Changes to a minibinder against a Sphingomonas DUF484 family protein

The target was a DUF484 family protein from Sphingomonas: MADVGQLISFEQHTVARLRAAESARADLLAFARGHSEAVESIHCAVLQALSADAFESMCRGVVAEWPVLLGVDCAVLALTVGKEGFRIDRDGVAHLDPAICERARKGMSGAIMRTVRRGHALFGADASIVQAEALVPIGGGNKFPSGLLLLGQYSEVDPGASHGTQLLEFLGDALAAMMRRWMIETSQKIEGAQPRS

The binder started from this sequence: RNLFESLRDQDRFFSSLEDAGMTPEEARRYTKEQIEELLEALAESSDGDDDEDDEENARDLQSFYDALFGGERRRRR

Folding the sequences together gives this model.
């Protein structure tokens, strides 16, 4: 003879699993739609960066155009090139101590996403109004070039911590690859002879 | 839709499966089955209403399915 408490518990567990399944199905459709839109936006952002005529204009395009293309509020690049560090935002390029960029990347194994009460200091003046951020490593710590892409949102949205980093990491990997190509191309022009002018 | 909302929706889906007690392998199998079910439902409804939206949803779901499970399709019965 089954215990009444065991029967009630089994029924409650079954109903909870049915409700969870229904909720997950709705979440799956939202996820699939959002994934397709995010991939399309990422393709557009990368293609925009690939169309640049120079390394500097590529970086300016990222901070100026990627916010609109990705639907975020702001973007900042913190880069180390040789012994020099640069912070690039919509307002321009500023010197950055390379140690600051290295410290910002310390301990990262991949992209970080989080809700914040204030953004990373590298957002500059906008840090006080950032409420969600993504920190995306560019290149390896010792690999040239290296840096950090910061994406910020001024409204509260919780991107989670662990299930979306691959999309963000693609952006960082694409930037690293583009930057390596620019550096290789520059080296070949210097070694190969004077360019046409 | 913006990138952070897309990240939220992905996290919400997988977190709900984890909260229901699924292992990662169970979550993968469940996701596969649910996408297949949705694709079948969209194919059945494509003969009438909202064909443009249904076709876009089906393309999005099919692309997502192929990215996650494409190698497993040959094992279907």
């Amino acid at each position: 003879m089954a215990d009444v408490g065991q029967l009630i518990s089994f029924e409650q567990h079954t109903v909870a699993r049915l409700r969870a399944a229904e909720s997950a199905r709705a979440d799956l459709l939202a996820f699939a739609r959002g994934h397709s839109e995010a991939v399309e936006s990422i393709h557009c952002a990368v293609l925009q960066a690939l169309s640049a005529d120079a390394f500097e204009s590529m970086c300016r395009g990222v901070v100026a155009e990627w916010p609109v293309l990705l639907g975020v509020d702001c973007a900042v690049l913190a880069l180390t090139v040789g012994k020099e560090g640069f912070r690039i935002d919509r307002d321009g390029v500023a010197h950055l101590d390379p140690a600051i960029c290295e410290r910002a990347r310390k301990g990262m194994s991949g992209a970080i996403m989080r809700t914040v009460r204030r953004g990373h200091a590298l957002f500059g003046a906008d840090a006080s109004i950032v409420q969600a951020e993504a920190l995306v490593p560019i290149g390896g710590g010792n690999k040239f070039p290296s840096g950090l892409l910061l994406l910020g949102q001024y409204s509260e949205v919780d991107p989670g911590a662990s299930h979306g980093t691959q999309l963000l990491e693609f952006l960082g990997d694409a930037l690293a690859a583009m930057m390596r190509r620019w550096m290789i191309e520059t080296s070949q022009k210097i070694e190969g002879a004077q360019p046409r002018s | 839709r913006n990138l952070f909302e897309s990240l939220r929706d992905q996290d919400r889906f997988f977190s709900s499966l984890e909260d229901a007690g699924m292992t990662p392998e169970e979550a993968r199998r469940y996701t596969k089955e649910q996408i297949e079910e949705l694709l079948e439902a969209l194919a059945e409804s494509s003969d009438g209403d909202d064909d443009e939206d249904d076709e876009e949803n089906a393309r999005d779901l099919q692309s997502f399915y192929d990215a996650l499970f494409g190698g497993e399709r040959r094992r279907r019965r």

Nothing was measured in a laboratory, and every structure and outcome here was a computed prediction.

1. Changing the binder's glutamate 5 to arginine and phenylalanine 14 to tryptophan left it a stronger binder in the prediction. In the first helix, position 5 still only grazed the target's Val157, while Trp14 lay against the target's Phe31 and His163, as phenylalanine had. The larger ring may have covered them better, but neither change was tested alone. Both were kept.

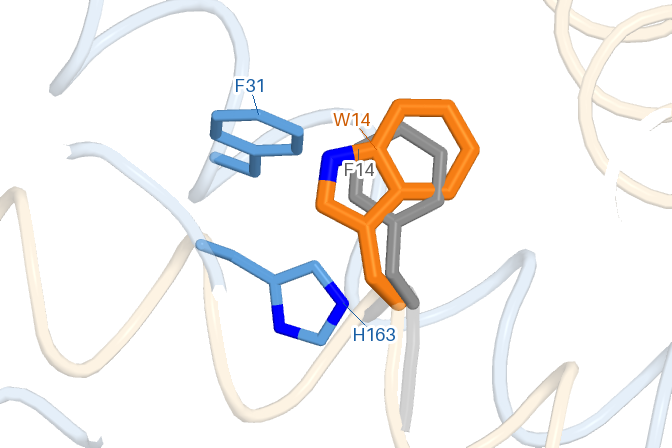
Phenylalanine 14 to tryptophan, with the old side chain gray, the new one orange, and the target's Phe31 and His163 blue. In every panel, a dashed line is a polar contact in that particular model; a bond that most other predictions lack is treated as absent in the text.

2. There was reason to expect that phenylalanine 4 to tyrosine, with aspartate 9 to glutamate, made binding weaker. The binder's Phe4 had nestled among target strands and loops, including Val72, Ala134, Leu151 and Pro159. Tyrosine added hydrogen bonds to the backbone there but lost the target's Ala132 and Gly152, while the glutamate reached the target's Ala30. Burying a hydroxyl may have cost more than those bonds repaid. Neither change was kept.

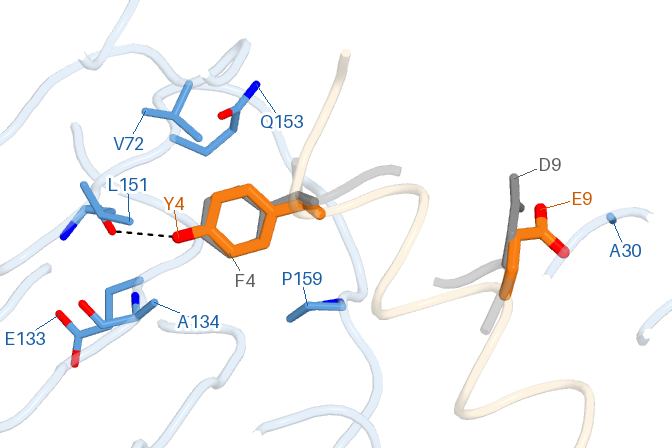
Phenylalanine 4 to tyrosine and aspartate 9 to glutamate, with the target's Ala30, Val72, Ala134 and Leu151.

3. The glutamine 34 to aspartate variant was predicted to be a worse binder than the best design so far, and was dropped. This second-helix position traded a hydrogen bond with the target's Arg25 for a salt bridge. Meanwhile, the binder's Gln10 lost the target's His163, so the shorter side chain may have made its charge pair at the expense of the fit elsewhere.

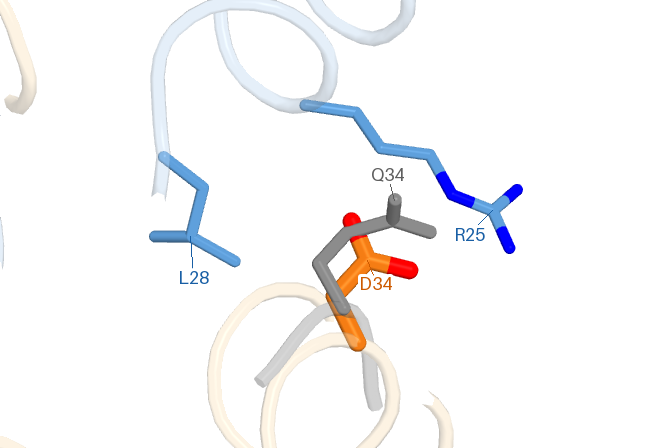
Glutamine 34 to aspartate, with the target's Arg25 and Leu28.

4. If serine 6 to asparagine, aspartate 9 to glutamine and aspartate 11 to glutamate were introduced, binding was expected to stay about the same. The binder's Asn6 added a hydrogen bond to the target's Glu37, its Gln9 met the target's Ala30, and its Glu11 bonded to the target backbone at Ser162 and His163. Contacts lost elsewhere may have offset these gains, and the changes were left behind.

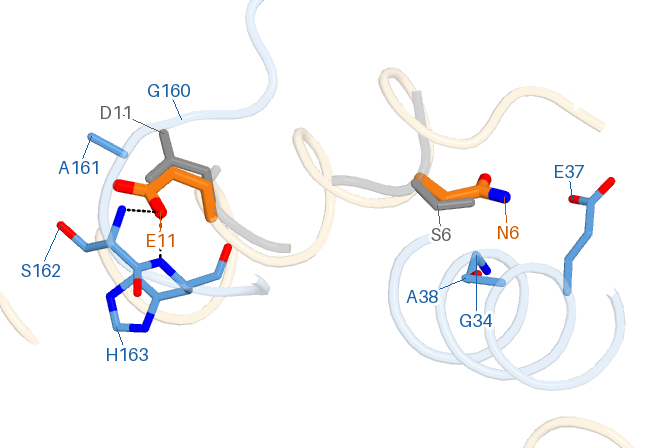
Aspartate 11 to glutamate and serine 6 to asparagine, with the target's Gly34, Glu37, Ser162 and His163.

5. When asparagine 2 to serine was introduced, the modelled complex was about as tight as before. In the binder's opening loop, asparagine had only brushed the target, whereas serine formed a hydrogen bond to the backbone of the target's Gly71. Such a bond may gain little over bonding to water. The best design so far stayed as it was.

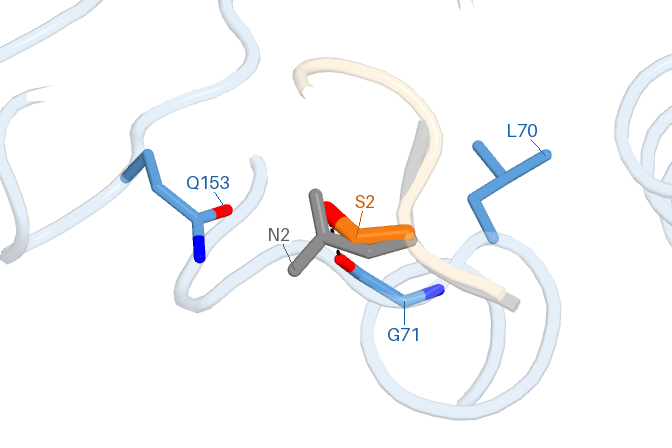
Asparagine 2 to serine, with the target's Leu70, Gly71 and Gln153.

6. After asparagine 2 to serine, glutamate 55 to alanine and leucine 68 to tyrosine, predicted binding improved greatly, and all three were kept. Position 2 hardly met the target, and position 55 had no lasting contact before or after. In the third helix, Tyr68 reached the target's His35, which leucine had not, and the binder's Asp60 gained a salt bridge with the target's Arg33. Serine alone had been neutral, so the new ring was a plausible contributor, though its effect was not isolated.

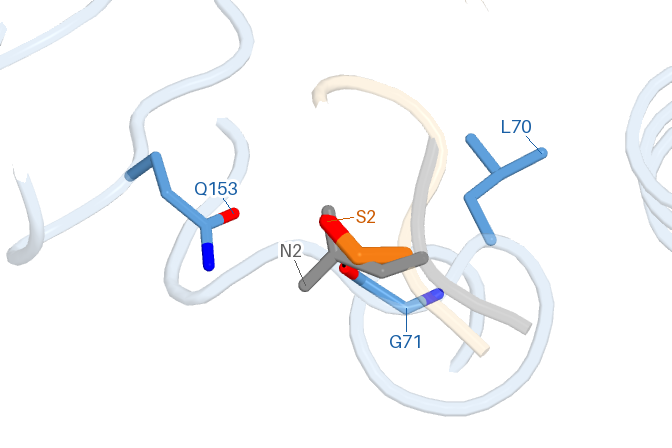
Asparagine 2 to serine, beside the target's Leu70, Gly71 and Gln153.

7. Changing arginine 1 to serine left an about equally good binder in the prediction, and was not kept. Arginine had only skimmed the target's Glu37, Leu70 and Gly71, and serine skimmed Gly71 alone. This end of the chain apparently contributed little.

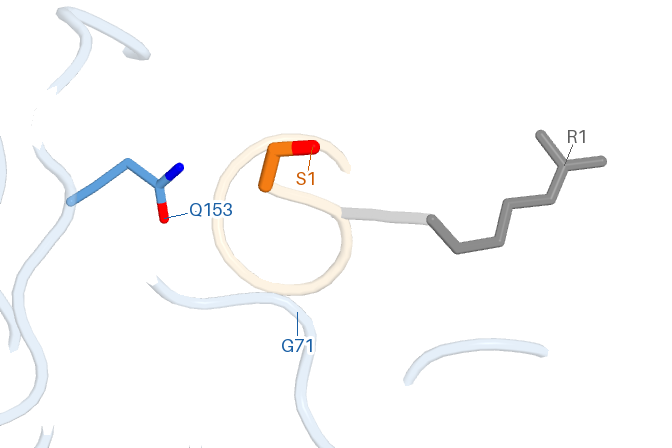
Arginine 1 to serine near the target's Gly71 and Gln153, with the old binder laid onto the new pose.

8. There was reason to expect that changing the binder's glutamate 37 to alanine made binding neither stronger nor weaker. Neither side chain at this second-helix position held a lasting contact with the target, which probably explained why the charge was dispensable. The change was not carried forward.

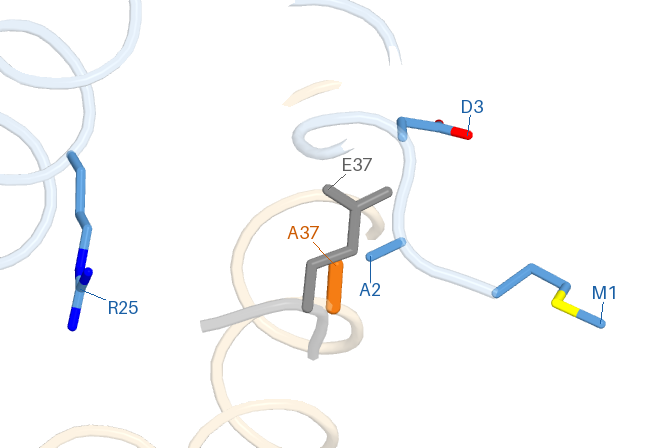
Glutamate 37 to alanine, with the target's Met1, Ala2, Asp3 and Arg25.

9. The variant with glutamate 18 to asparagine, glutamine 34 to tyrosine and phenylalanine 64 to tryptophan was predicted to be a far worse binder than the best design so far, and was dropped. Beforehand, the binder's Glu18 had hydrogen bonded to the target's His163, its Gln34 had grazed the target, and its Phe64 had rested on the target's Phe31, Ala32 and His35. The variant could not be placed reliably, so no new contacts could explain the loss.

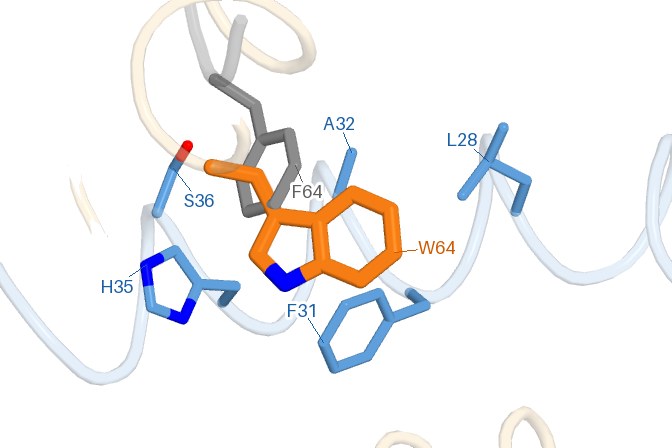
Phenylalanine 64 to tryptophan, with the target's Phe31, Ala32 and His35.

10. If glutamine 10 to isoleucine was introduced, binding was expected to improve. This first-helix glutamine had touched the target's Phe31 and hydrogen bonded to its His35. Isoleucine gave up that bond but fitted against the target's Phe31, Gly34, His35 and His163. A compact, nonpolar side chain seemed to suit this ring-lined spot, and it was kept.

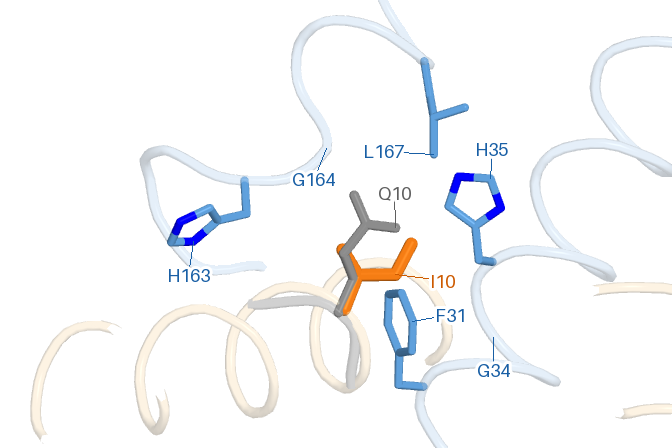
Glutamine 10 to isoleucine, with the target's Phe31, Gly34, His35 and His163.

11. When leucine 3 to threonine, aspartate 11 to phenylalanine and phenylalanine 64 to tyrosine were introduced, the modelled complex was far weaker, and none was kept. The binder's Leu3 had lain against the target's Ala38, Leu70 and Val72, its Asp11 had hydrogen bonded to the target's His163, and its Phe64 had covered the target helix around Ala32. Losing a nonpolar contact or a polar bond could have hurt, but with no trustworthy placement of the variant, the cause remained open.

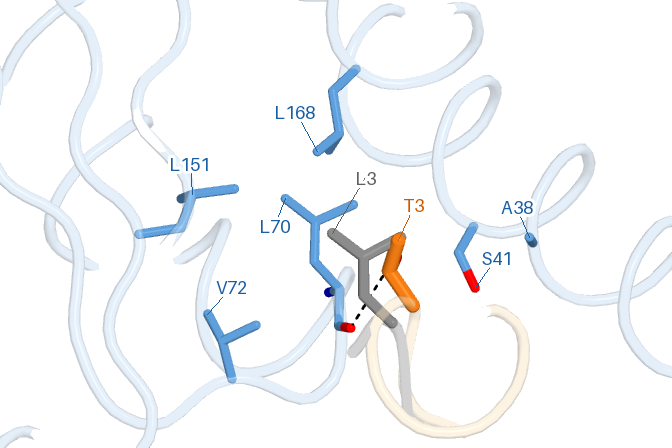
Leucine 3 to threonine, with the target's Ala38, Leu70 and Val72.

12. After isoleucine 10 to phenylalanine and asparagine 57 to isoleucine, predicted binding deteriorated sharply, and both were dropped. The new ring reached the target's Gly164 and Leu167, but the binder's Leu7 lost the target's Pro159, and its Asp11 lost the bond to the target's His163, suggesting crowding. In the third helix, Ile57 still touched the target's Leu29 but could not keep asparagine's hydrogen bond to the target's Arg33. Either change could have contributed.

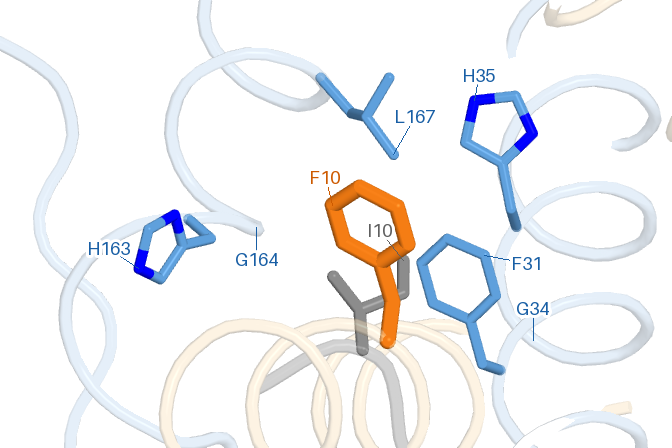
Isoleucine 10 to phenylalanine, with the target's Phe31, His35, His163 and Leu167.

13. Changing leucine 3 to isoleucine and leucine 7 to tyrosine left a weaker binder in the prediction, and neither was kept. The binder's Ile3 preserved the backbone hydrogen bond with the target's Leu70 but exchanged the target's Val72 for Ile42. Its Tyr7 bonded to the target backbone at Leu167 and Leu168 but lost leucine's contact with the target's Pro159. Leucine's shape may have better suited one or both of these largely nonpolar sites.

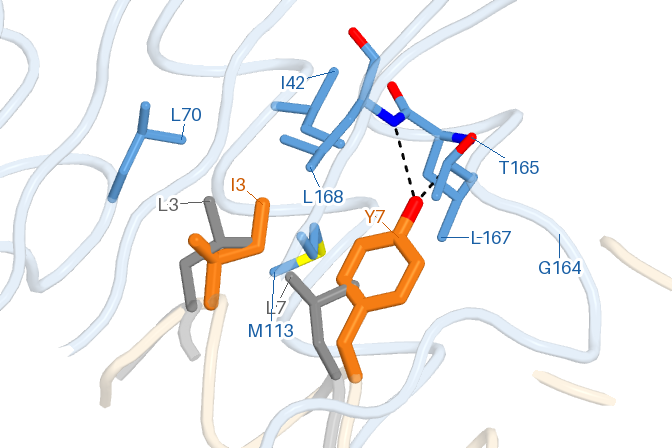
Leucine 7 to tyrosine and leucine 3 to isoleucine, with the target's Ile42, Leu70, Met113 and Leu168.

14. There was reason to expect that serine 6 to valine, aspartate 9 to glutamine and aspartate 11 to isoleucine made binding much weaker. Valine touched the target's Ala38 but lost serine's hydrogen bond to the target's Gly34 backbone, and glutamine only brushed the target's Ala30. The target's His163 lost its bonds to binder positions 11 and 18. Stripping away these polar links probably hurt, and all three changes were discarded.

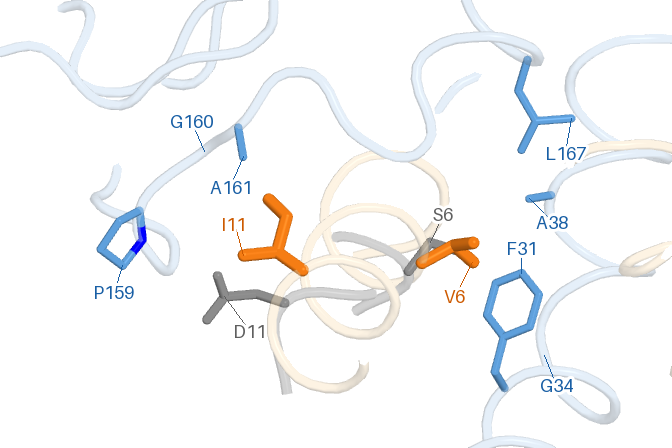
Aspartate 11 to isoleucine and serine 6 to valine near the target's Gly34, Ala38 and Gly160, with the old binder laid onto the new pose.

15. The variant with serine 6 to valine and phenylalanine 64 to methionine was predicted to be a worse binder than the best design so far, and was dropped. Valine again forfeited the bond to the target's Gly34. Methionine reached the target's Leu28 but left its His35, as did the binder's Ile10. Either loss might have mattered.

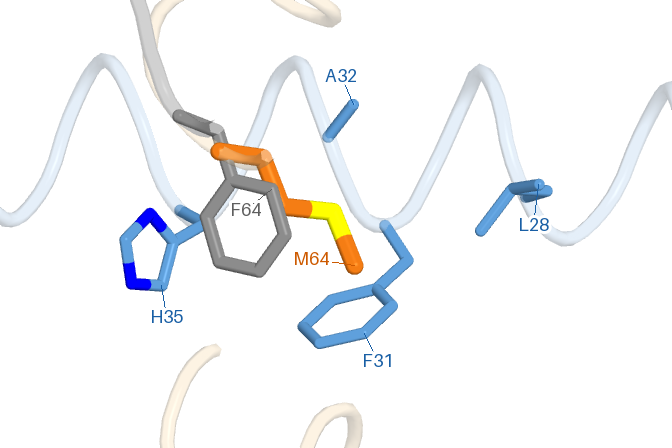
Phenylalanine 64 to methionine near the target's Leu28, Phe31, Ala32 and His35, with the old binder laid onto the new pose.

16. If serine 6 to threonine, aspartate 9 to alanine and aspartate 60 to threonine were introduced, binding was expected to weaken greatly. Despite its hydroxyl, the binder's Thr6 made no bond to the target's Gly34, perhaps because a branched side chain fitted poorly there. Alanine lost the target's Ala30, and the binder's Thr60 could not form the salt bridge with the target's Arg33. These effects were not separated, and no change was kept.

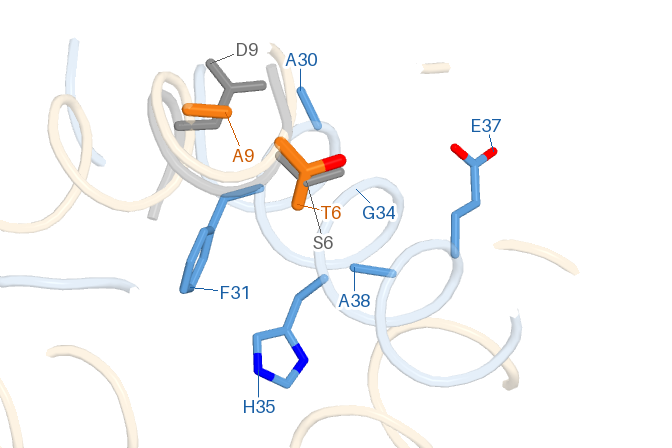
Serine 6 to threonine and aspartate 9 to alanine, with the target's Ala30, Phe31, Gly34 and Ala38.

17. When phenylalanine 64 to leucine was introduced, the modelled complex was tighter, and the change was kept. Leucine met the target's Phe31, Ala32 and His35, as the ring had. Nearby, the binder's Glu56 gained a salt bridge with the target's Arg33, and its Asp60 reached the target's Ala32. The smaller side chain may have let the third helix settle closer while, unlike methionine, still touching His35.

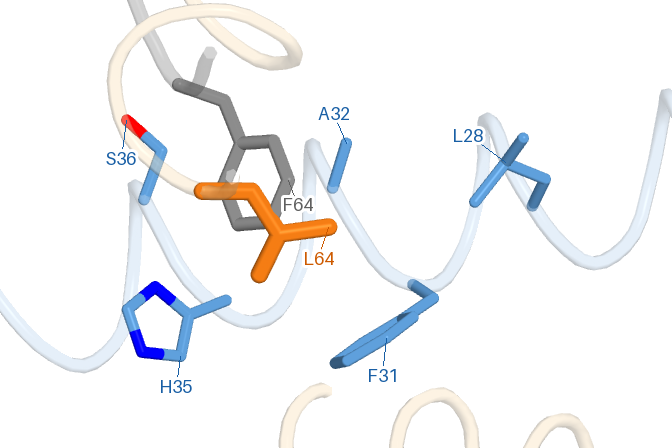
Phenylalanine 64 to leucine, with the target's Phe31, Ala32 and His35.

18. After isoleucine 10 to phenylalanine alone, predicted binding deteriorated sharply, and the change was dropped. The ring kept isoleucine's contacts and added the target's Gly164. However, the binder's Ser6 lost its bond to the target's Gly34, and its Leu7 and Asp11 left the target's Pro159. As in trial 12, the extra bulk seemed to unseat the neighbouring residues.

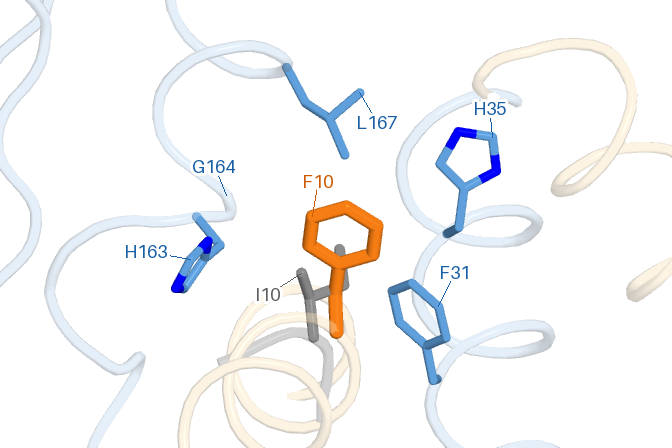
Isoleucine 10 to phenylalanine, with the target's Phe31, His35, His163 and Gly164.

The best design overall came from trial 17 and was predicted to bind far better than the start. It carried Ser2, Arg5, Ile10, Trp14, Ala55, Leu64 and Tyr68: RSLFRSLRDIDRFWSSLEDAGMTPEEARRYTKEQIEELLEALAESSDGDDDEDDAENARDLQSLYDAYFGGERRRRR

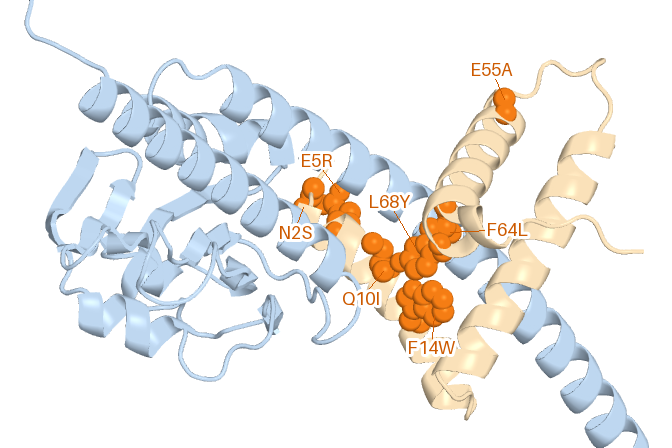
The whole final complex, with the target pale blue, the binder pale orange, and side chains that differ from the start as orange spheres.

The predictions favored a nonpolar face on the binder's first helix: Leu3 beside the target's Leu70, Phe4 in the pocket around the target's Ala134 and Leu151, and Leu7 against the target's Met113 and Pro159. Further along, they favored compact Ile10 and aromatic Phe13 and Trp14 around the target's Phe31. On the third helix, they favored medium-sized, nonpolar Leu64 and probably aromatic Tyr68 against the target's His35. The favored designs also kept polar links, from the binder's small Ser6 to the target's Gly34, from its acidic Asp11 and Glu18 to the target's His163, and from its Asp60 to the target's Arg33.

The clearest things to avoid were phenylalanine at binder position 10 and aspartate at 34. Branched side chains at 6, nonpolar ones at 11, tyrosine at 4 or 7, replacements for leucine at 3 and larger rings at 64 were also disfavored, though only ever tried alongside other changes. Extra hydrogen bonds alone did not ensure better predicted binding, and the target seemed to prefer side chains that filled their sites without displacing their neighbours.